The surface this nanobody covered on its target, a DUF6966 domain-containing protein from Sphingomonadaceae, was formed by helices and an adjoining loop, with exposed hydrophobic side chains lying among charged ones. All structures and outcomes described here were computed, so every change in binding is a prediction rather than a measurement.

Target sequence: MALHPDVARLAETLEAMTILLKLHGDNGWAEQIERCRSSIAQSDYHGVDRLLCLYGGMGSLNDVILQSGGVAPGEDNERFDALRTDAWKKTNALARDGARGNGS

Starting nanobody: EVQLLESGGGEVQPGGSLRLSCAASGFTFSKYLMSWYRQAPGKQREWVSHILGRSAILYAESVKGRFTISRDNAKNTLYLQMSSLRAEDTAVYYCAREGTLTTGPSLVWGQGTLVTVKP

Predicted structure:
Amino acid sequence: MALHPDVARLAETLEAMTILLKLHGDNGWAEQIERCRSSIAQSDYHGVDRLLCLYGGMGSLNDVILQSGGVAPGEDNERFDALRTDAWKKTNALARDGARGNGS
Amino acid sequence: EVQLLESGGGEVQPGGSLRLSCAASGFTFSKYLMSWYRQAPGKQREWVSHILGRSAILYAESVKGRFTISRDNAKNTLYLQMSSLRAEDTAVYYCAREGTLTTGPSLVWGQGTLVTVKP
């Protein structure tokens, strides 16, 4: 079964986030994001709920700063911020749609 | 052997256009996060744009609206369409393979192609 376009777009955003985290040596956050991505890519909407939980409170995904180790660390933090903002928007949209029904 | 080979650089007048290409070989091109970077004389290499899959595309603010990144997975080629070029766009442009989920960090560089925007 082909993924809904909105699910596929979120999965691609999460994949880019995971790669960028790994480039900067943050394998802990990379693993957390990949678990969500894998579930979402298989139409398991528990991945949506898990991802939403990562965006709250102190020490959350919103507080992540990419450390030096990439080619352009300052620009990579801007890249990551754009990705995490996009993922937040898409995840919330899917959570609302998931509550009404599954597009799979 | 993994290789990235840039082409399409040259001299252009301000306001002009160029299309850069990066021919990739030795890896499964379609699975990788691919980027363009550039380096002007005396400056640090800076990120220009990246593309992953069909929808994960980002641009540096300095090029947004003027540059378009794309890829052709059947040809294993990454592109950068540059328009409205300015003197500050003069740089060596590098194609970069940044990684996949499965390989992790896997940074590979091309040799670069020079873009010169005449004053």

Residues are numbered sequentially along each chain, not by an antibody scheme. In the starting model, the binder's CDR1 placed Leu33 against target Ile19. CDR2 stretched from target Arg9 and Glu12 to Ala82 and Leu83, while CDR3 covered the area around target Lys22 and Leu23. Target Arg79 met binder Trp47, His50 and Glu98, and the binder's framework reached the target loop at Val71. Each step applied one or more substitutions to the best design so far, called the reference, and was judged against it.

Step 1 combined L33E, R54Y and A56Y, and predicted binding was far weaker. Binder Leu33 had rested on target Ile19, while Arg54 and Ala56 had both contacted target Glu12. The variant could not be placed reliably, leaving its contacts unknown. A charge beside isoleucine and bulky rings in CDR2 were both plausible liabilities, but their effects could not be separated.

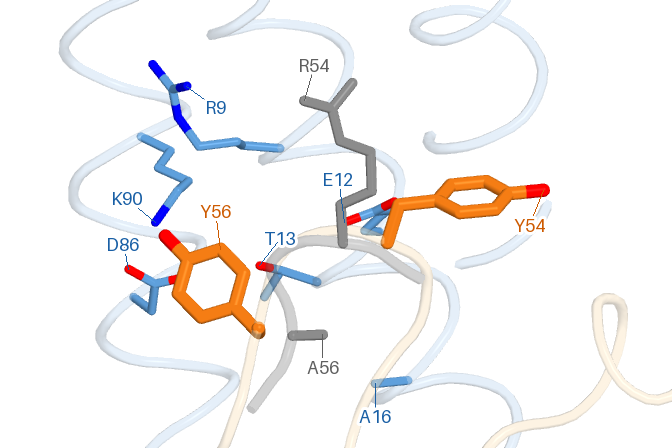
A56Y and R54Y overlaid on the reference pose near target Arg9, Glu12 and Thr13, with old side chains gray, new ones orange and target residues blue. Only one of the repeated predictions is pictured each time, with dashes for its possible hydrogen bonds; the text follows the consensus of the predictions, so the two can differ.

Step 2, P105F, ranked far lower. In CDR3, Pro105 had lain against target Lys22 and Leu23. Proline is compact and restricts its own backbone, so phenylalanine may have both crowded the contact and loosened the loop, although no dependable model of the complex emerged to show this.

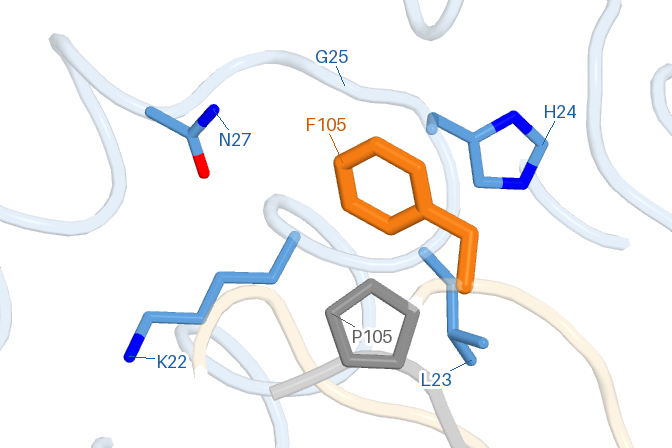
P105F overlaid on the reference pose beside target Lys22 and Leu23.

With S55Q in step 3, predicted affinity was much lower. Binder Ser55 had touched target Arg9 and hydrogen-bonded to Glu12. Glutamine's position was uncertain. It can also form hydrogen bonds, but its greater length probably suited this close approach to the helix poorly.

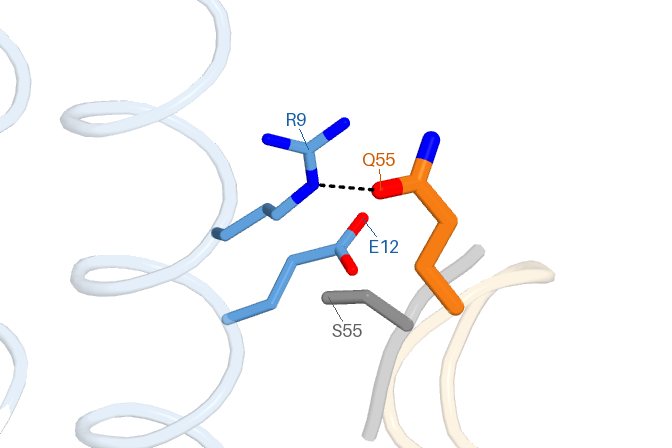
S55Q with target Arg9 and Glu12.

Step 4 introduced S35F, E98H and L101Y, with a strongly negative predicted effect. Binder Glu98 had formed a salt bridge with target Arg79, which binder Ser35 only grazed, and Leu101 had nestled among target Glu15, Thr18, Glu34 and Arg37. No clear binding arrangement was found. Losing the charge pair could have mattered, as could fitting larger rings into the interface.

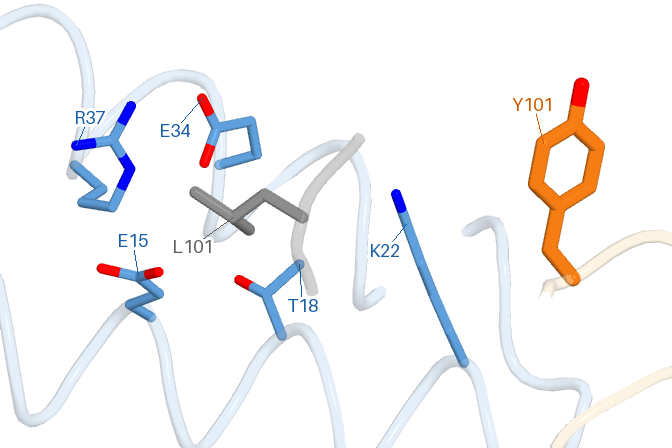
L101Y superimposed on the reference pose among target Glu15, Thr18, Lys22, Glu34 and Arg37.

Step 5 made E98K alone, and the variant was predicted to bind far worse. Besides pairing with target Arg79, the glutamate had leaned on target Leu23. The lysine could not be located with confidence, but a positive charge facing arginine would be expected to replace attraction with repulsion.

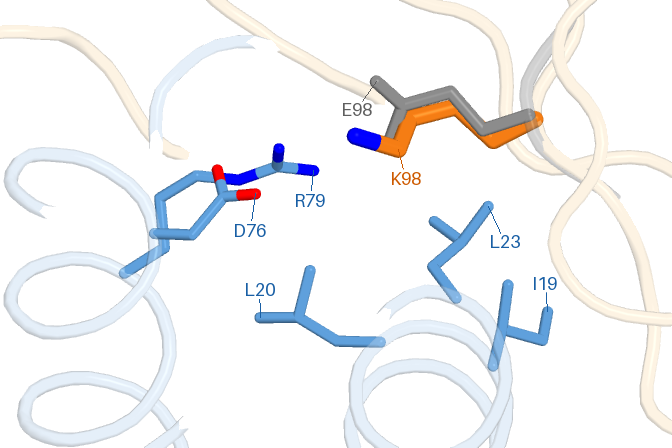
E98K laid onto the reference pose near target Leu23, Asp76 and Arg79.

In step 6, L58A, L101A and P105T together ranked lower. Binder Leu58 had covered target Arg79, Ala82 and Leu83, while Leu101 and Pro105 had supplied much of CDR3's packing. The new contacts were unresolved. Trimming leucines to alanine removes nonpolar surface, a likely cost, though no single substitution could be blamed.

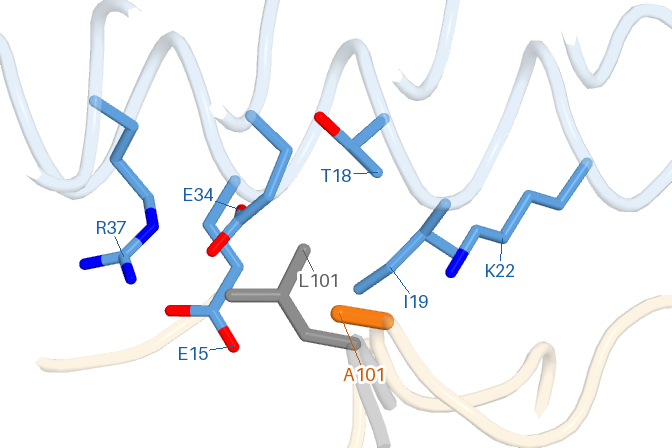
L101A with target Glu15, Thr18, Lys22, Glu34 and Arg37.

Step 7 brought S55G, L58F and S106D, and predicted binding was stronger. Binder Phe58 lay against target Thr13 and Leu83, whereas leucine had met Arg79, Ala82 and Leu83. Gly55 gave up serine's contacts, and Asp106 brushed target Leu23 where serine had made no lasting contact. Elsewhere, binder Leu52 gained packing on target Glu12, binder Trp47 and Arg54 lost backbone hydrogen bonds to target Glu75 and Glu12 respectively, and binder Leu101 left target Glu34.

The aromatic ring may have covered the helical surface better, and glycine may have eased the CDR2 turn, but neither was tested alone. Losing hydrogen bonds evidently did not rule out an improvement. All three substitutions were carried forward in the new reference.

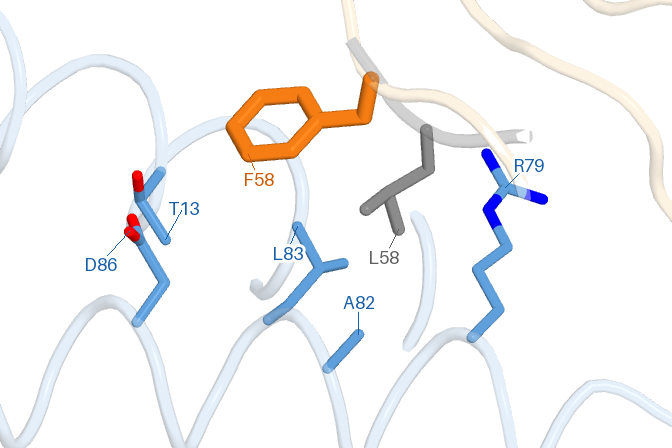
L58F with target Thr13, Arg79, Ala82, Leu83 and Asp86.

Step 8, T100S, ranked higher. Both threonine and serine at this CDR3 position only skimmed target Ile19. Binder Ala56 gained a backbone hydrogen bond to target Glu12, while binder Leu101 lost its packing on target Thr18 and its backbone hydrogen bond to Lys22. These contacts did not readily explain the gain; removing threonine's methyl branch perhaps let the loop settle differently. Ser100 was kept, and this design became the reference.

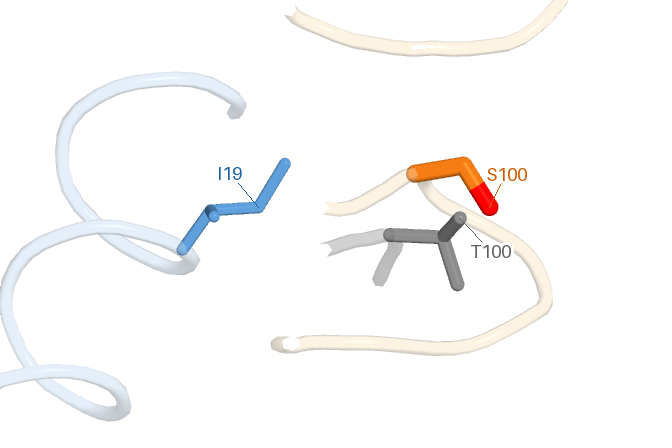
T100S beside target Ile19.

For L101S in step 9, the predicted effect was large and negative. Binder Leu101 had still been resting against target Glu15 and Arg37, and the serine variant had no trustworthy placement. Charged residues have hydrocarbon stems on which leucine can pack, and a small polar side chain probably could not do the same.

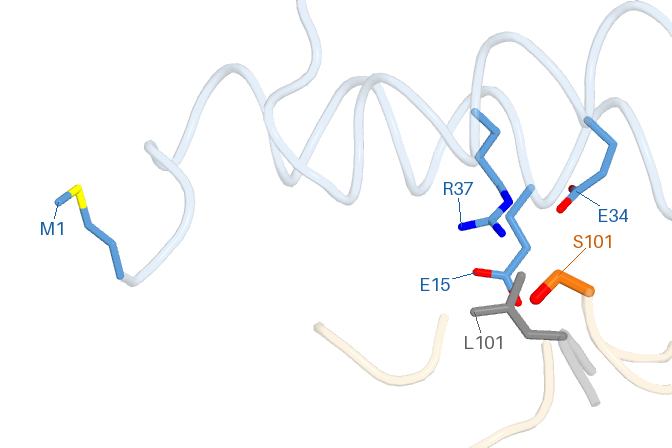
L101S near target Glu15, Glu34 and Arg37.

Step 10 joined F58A, P105E and L107T, and predicted affinity was far lower. In the current reference, binder Phe58 contacted target Leu83 and Asp86, Pro105 met target Lys22 and Leu23, and Leu107 sat on target Pro73. Making all three smaller or more polar probably eroded packing, though the resulting geometry was uncertain. Any attraction between the new glutamate and target Lys22 was insufficient to compensate.

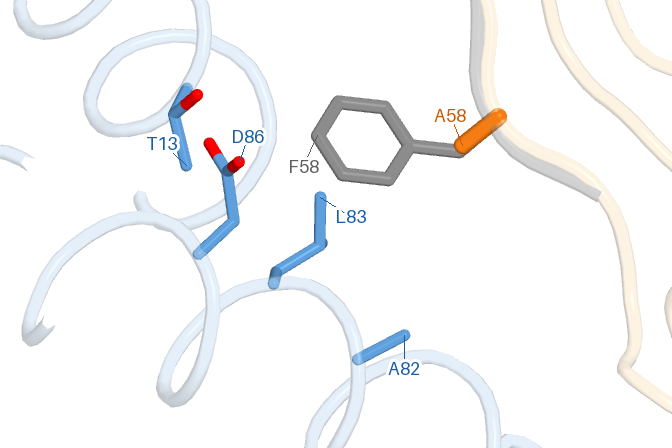
F58A overlaid on the reference pose near target Thr13, Leu83 and Asp86.

The step 11 variant, carrying E98F, S100F and L101Y, was predicted to bind much worse. It gave up the acid that paired with target Arg79, enlarged the small residue beside target Ile19, and replaced the leucine on target Glu15 and Arg37. No convincing complex was modelled. So much aromatic bulk may have been more than CDR3 could accommodate here.

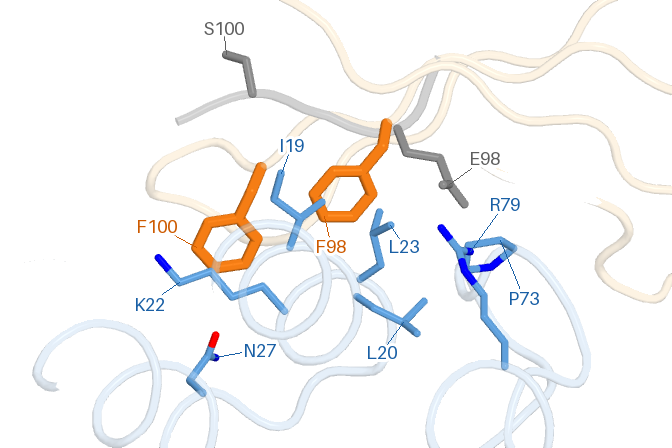
E98F and S100F superimposed on the reference pose near target Ile19, Leu23 and Arg79.

Step 12 made L107P, which ranked far below the reference. Binder Leu107 had reached Pro73 in the target loop. Proline has less reach, lacks a backbone amide hydrogen and could have distorted the end of CDR3. Without a reliable structure, lost packing and altered shape both remained possible.

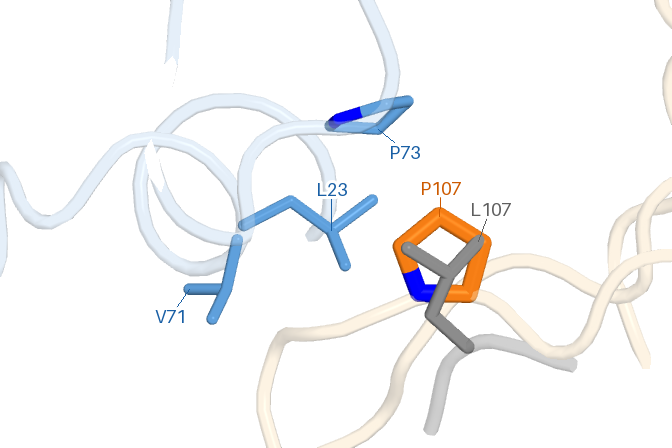
L107P laid onto the reference pose beside target Leu23, Val71 and Pro73.

After F58V in step 13, predicted binding was much weaker. Here the new contacts could be read: binder Val58 touched target Ala82 and Leu83 but did not reach Asp86 as phenylalanine had. Binder Tyr37 lost its hydrogen bond to target Asp76. Around target Glu12, binder Leu52 lost its packing, and backbone hydrogen bonding shifted from binder Ala56 to Arg54 and Gly55. Binder Leu101 also regained target Thr18. These scattered changes suggested that the large ring helped seat the whole nanobody in a way the short, branched valine could not.

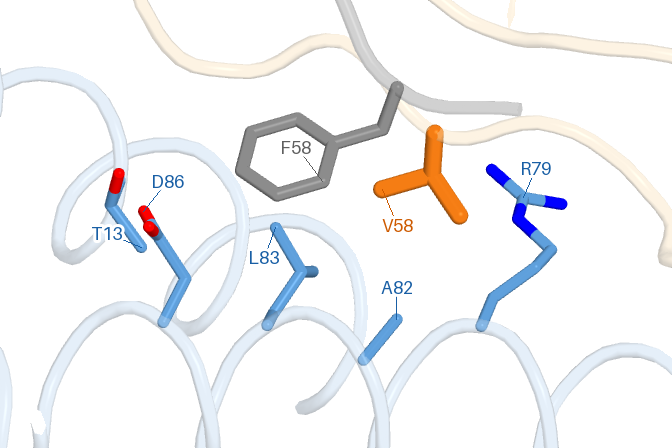
F58V with target Ala82, Leu83 and Asp86.

Step 14 tested L107T by itself, and its predicted effect was strongly negative. Threonine's contacts could not be established. Since it lacks proline's severe backbone restriction, the simplest reading of both substitutions at this position was that target Pro73 favored a longer hydrophobic partner.

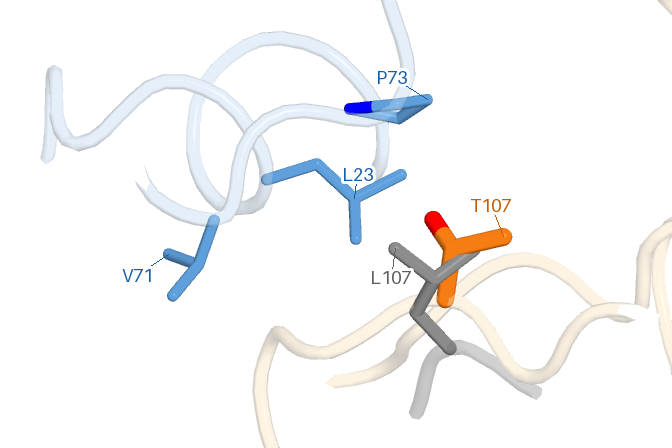
L107T overlaid on the reference pose near target Val71 and Pro73.

L33P, in step 15, gave much lower predicted affinity. Binder Leu33 had made a hydrophobic contact with target Ile19, and the variant found no well-defined position. Proline is also nonpolar, but it may have fallen short of the isoleucine or strained the CDR1 backbone.

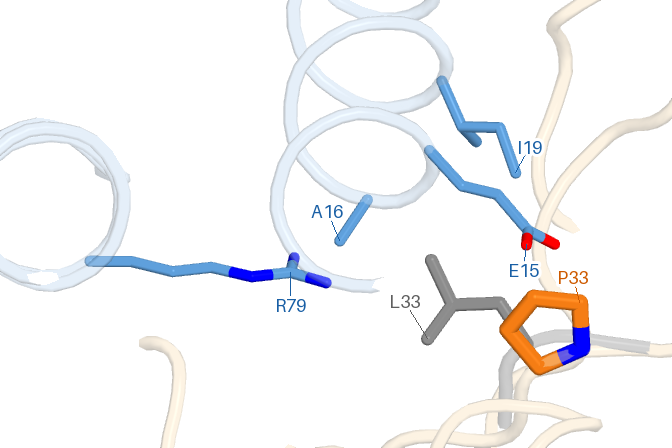
L33P superimposed on the reference pose near target Ala16, Ile19 and Arg79.

Step 16, P105W, was predicted to bind far worse. As with phenylalanine earlier, a large ring replaced the proline against target Lys22 and Leu23, and the new contacts were uncertain. Together the two results suggested that compactness or backbone shape mattered more here than added hydrophobic area.

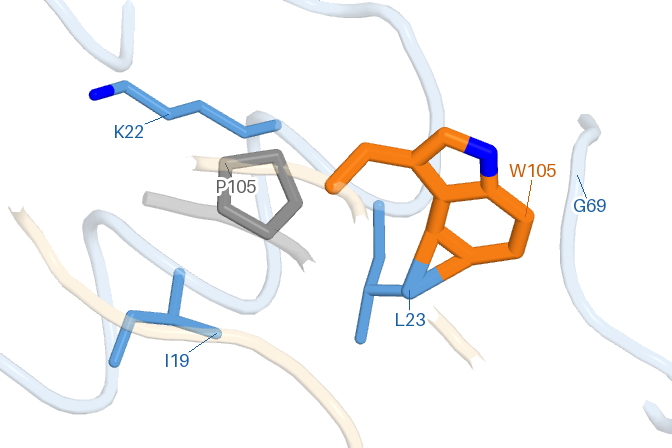
P105W with target Ile19, Lys22 and Leu23.

Step 17 combined L33D, L52K and R54K and ranked much lower. Binder Leu33 had covered target Ile19, Leu52 had spanned target Glu12, Glu15 and Ala16, and Arg54 had scarcely reached target Glu12. Lysine near glutamates can look attractive, but burying charges where leucines had packed costs them their surrounding water. That explanation remained tentative, with the substitutions made together and no secure model.

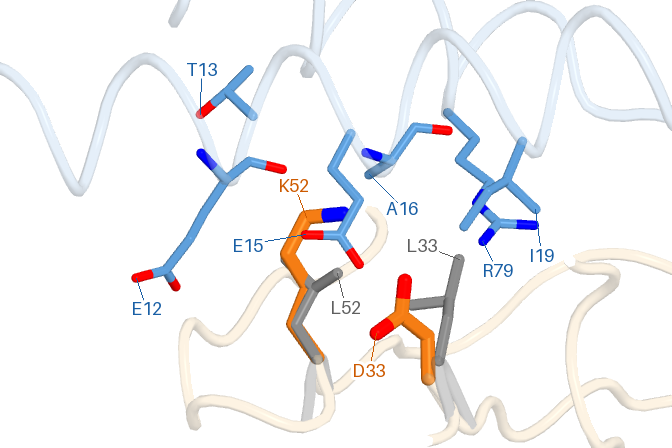
L52K and L33D laid onto the reference pose near target Glu12, Glu15, Ala16 and Ile19.

With H50R, R54K and L101I in step 18, predicted binding was far weaker. Binder His50 had hydrogen-bonded to target Arg79 and touched Leu83, so arginine there may have brought crowding and repulsion. The variant's placement was unclear, and the milder substitutions could also have contributed, especially isoleucine's different branching against target Glu15 and Arg37.

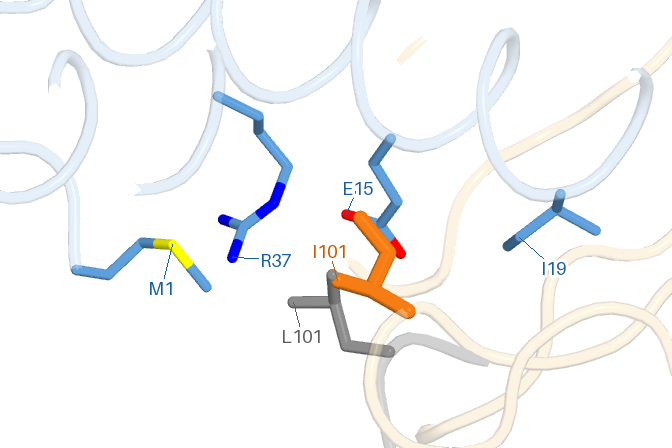
L101I overlaid on the reference pose near target Glu15, Ile19 and Arg37.

The best design overall was the reference from step 8, which carried S55G, L58F, T100S and S106D and ranked far higher than the starting nanobody.

Final sequence: EVQLLESGGGEVQPGGSLRLSCAASGFTFSKYLMSWYRQAPGKQREWVSHILGRGAIFYAESVKGRFTISRDNAKNTLYLQMSSLRAEDTAVYYCAREGSLTTGPDLVWGQGTLVTVKP

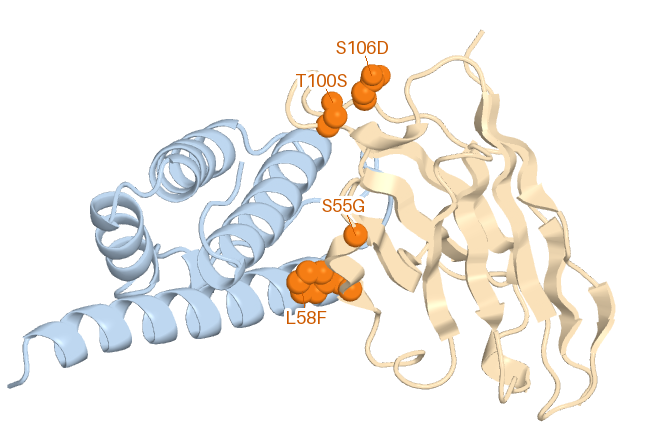
The whole final complex, with the target pale blue, the binder pale orange and side chains that differ from the start as orange spheres.

On this target, the predictions favored polar partners for Arg79, surrounded by well-fitted hydrophobic side chains. In the final model, that arginine formed a salt bridge with binder Glu98, hydrogen-bonded to binder Tyr37 and His50, and lay against binder Trp47. Binder position 58 did best with an aromatic ring over target Leu83 and Asp86. Leucine was favored at binder position 33 against target Ile19, at 101 against target Glu15 and Arg37, and at 107 against target Pro73, with proline at 105 against target Lys22 and Leu23. Binder Leu52 added packing, although it was never varied alone.

Small residues suited binder positions 55 and 100, with the evidence for Ser100 direct and that for Gly55, as for Asp106, coming only from a combination. The predictions argued against reversing the charge at binder position 98, shrinking Phe58, exchanging the contact leucines for polar residues or proline, lengthening residue 55, or putting a large ring in place of Pro105.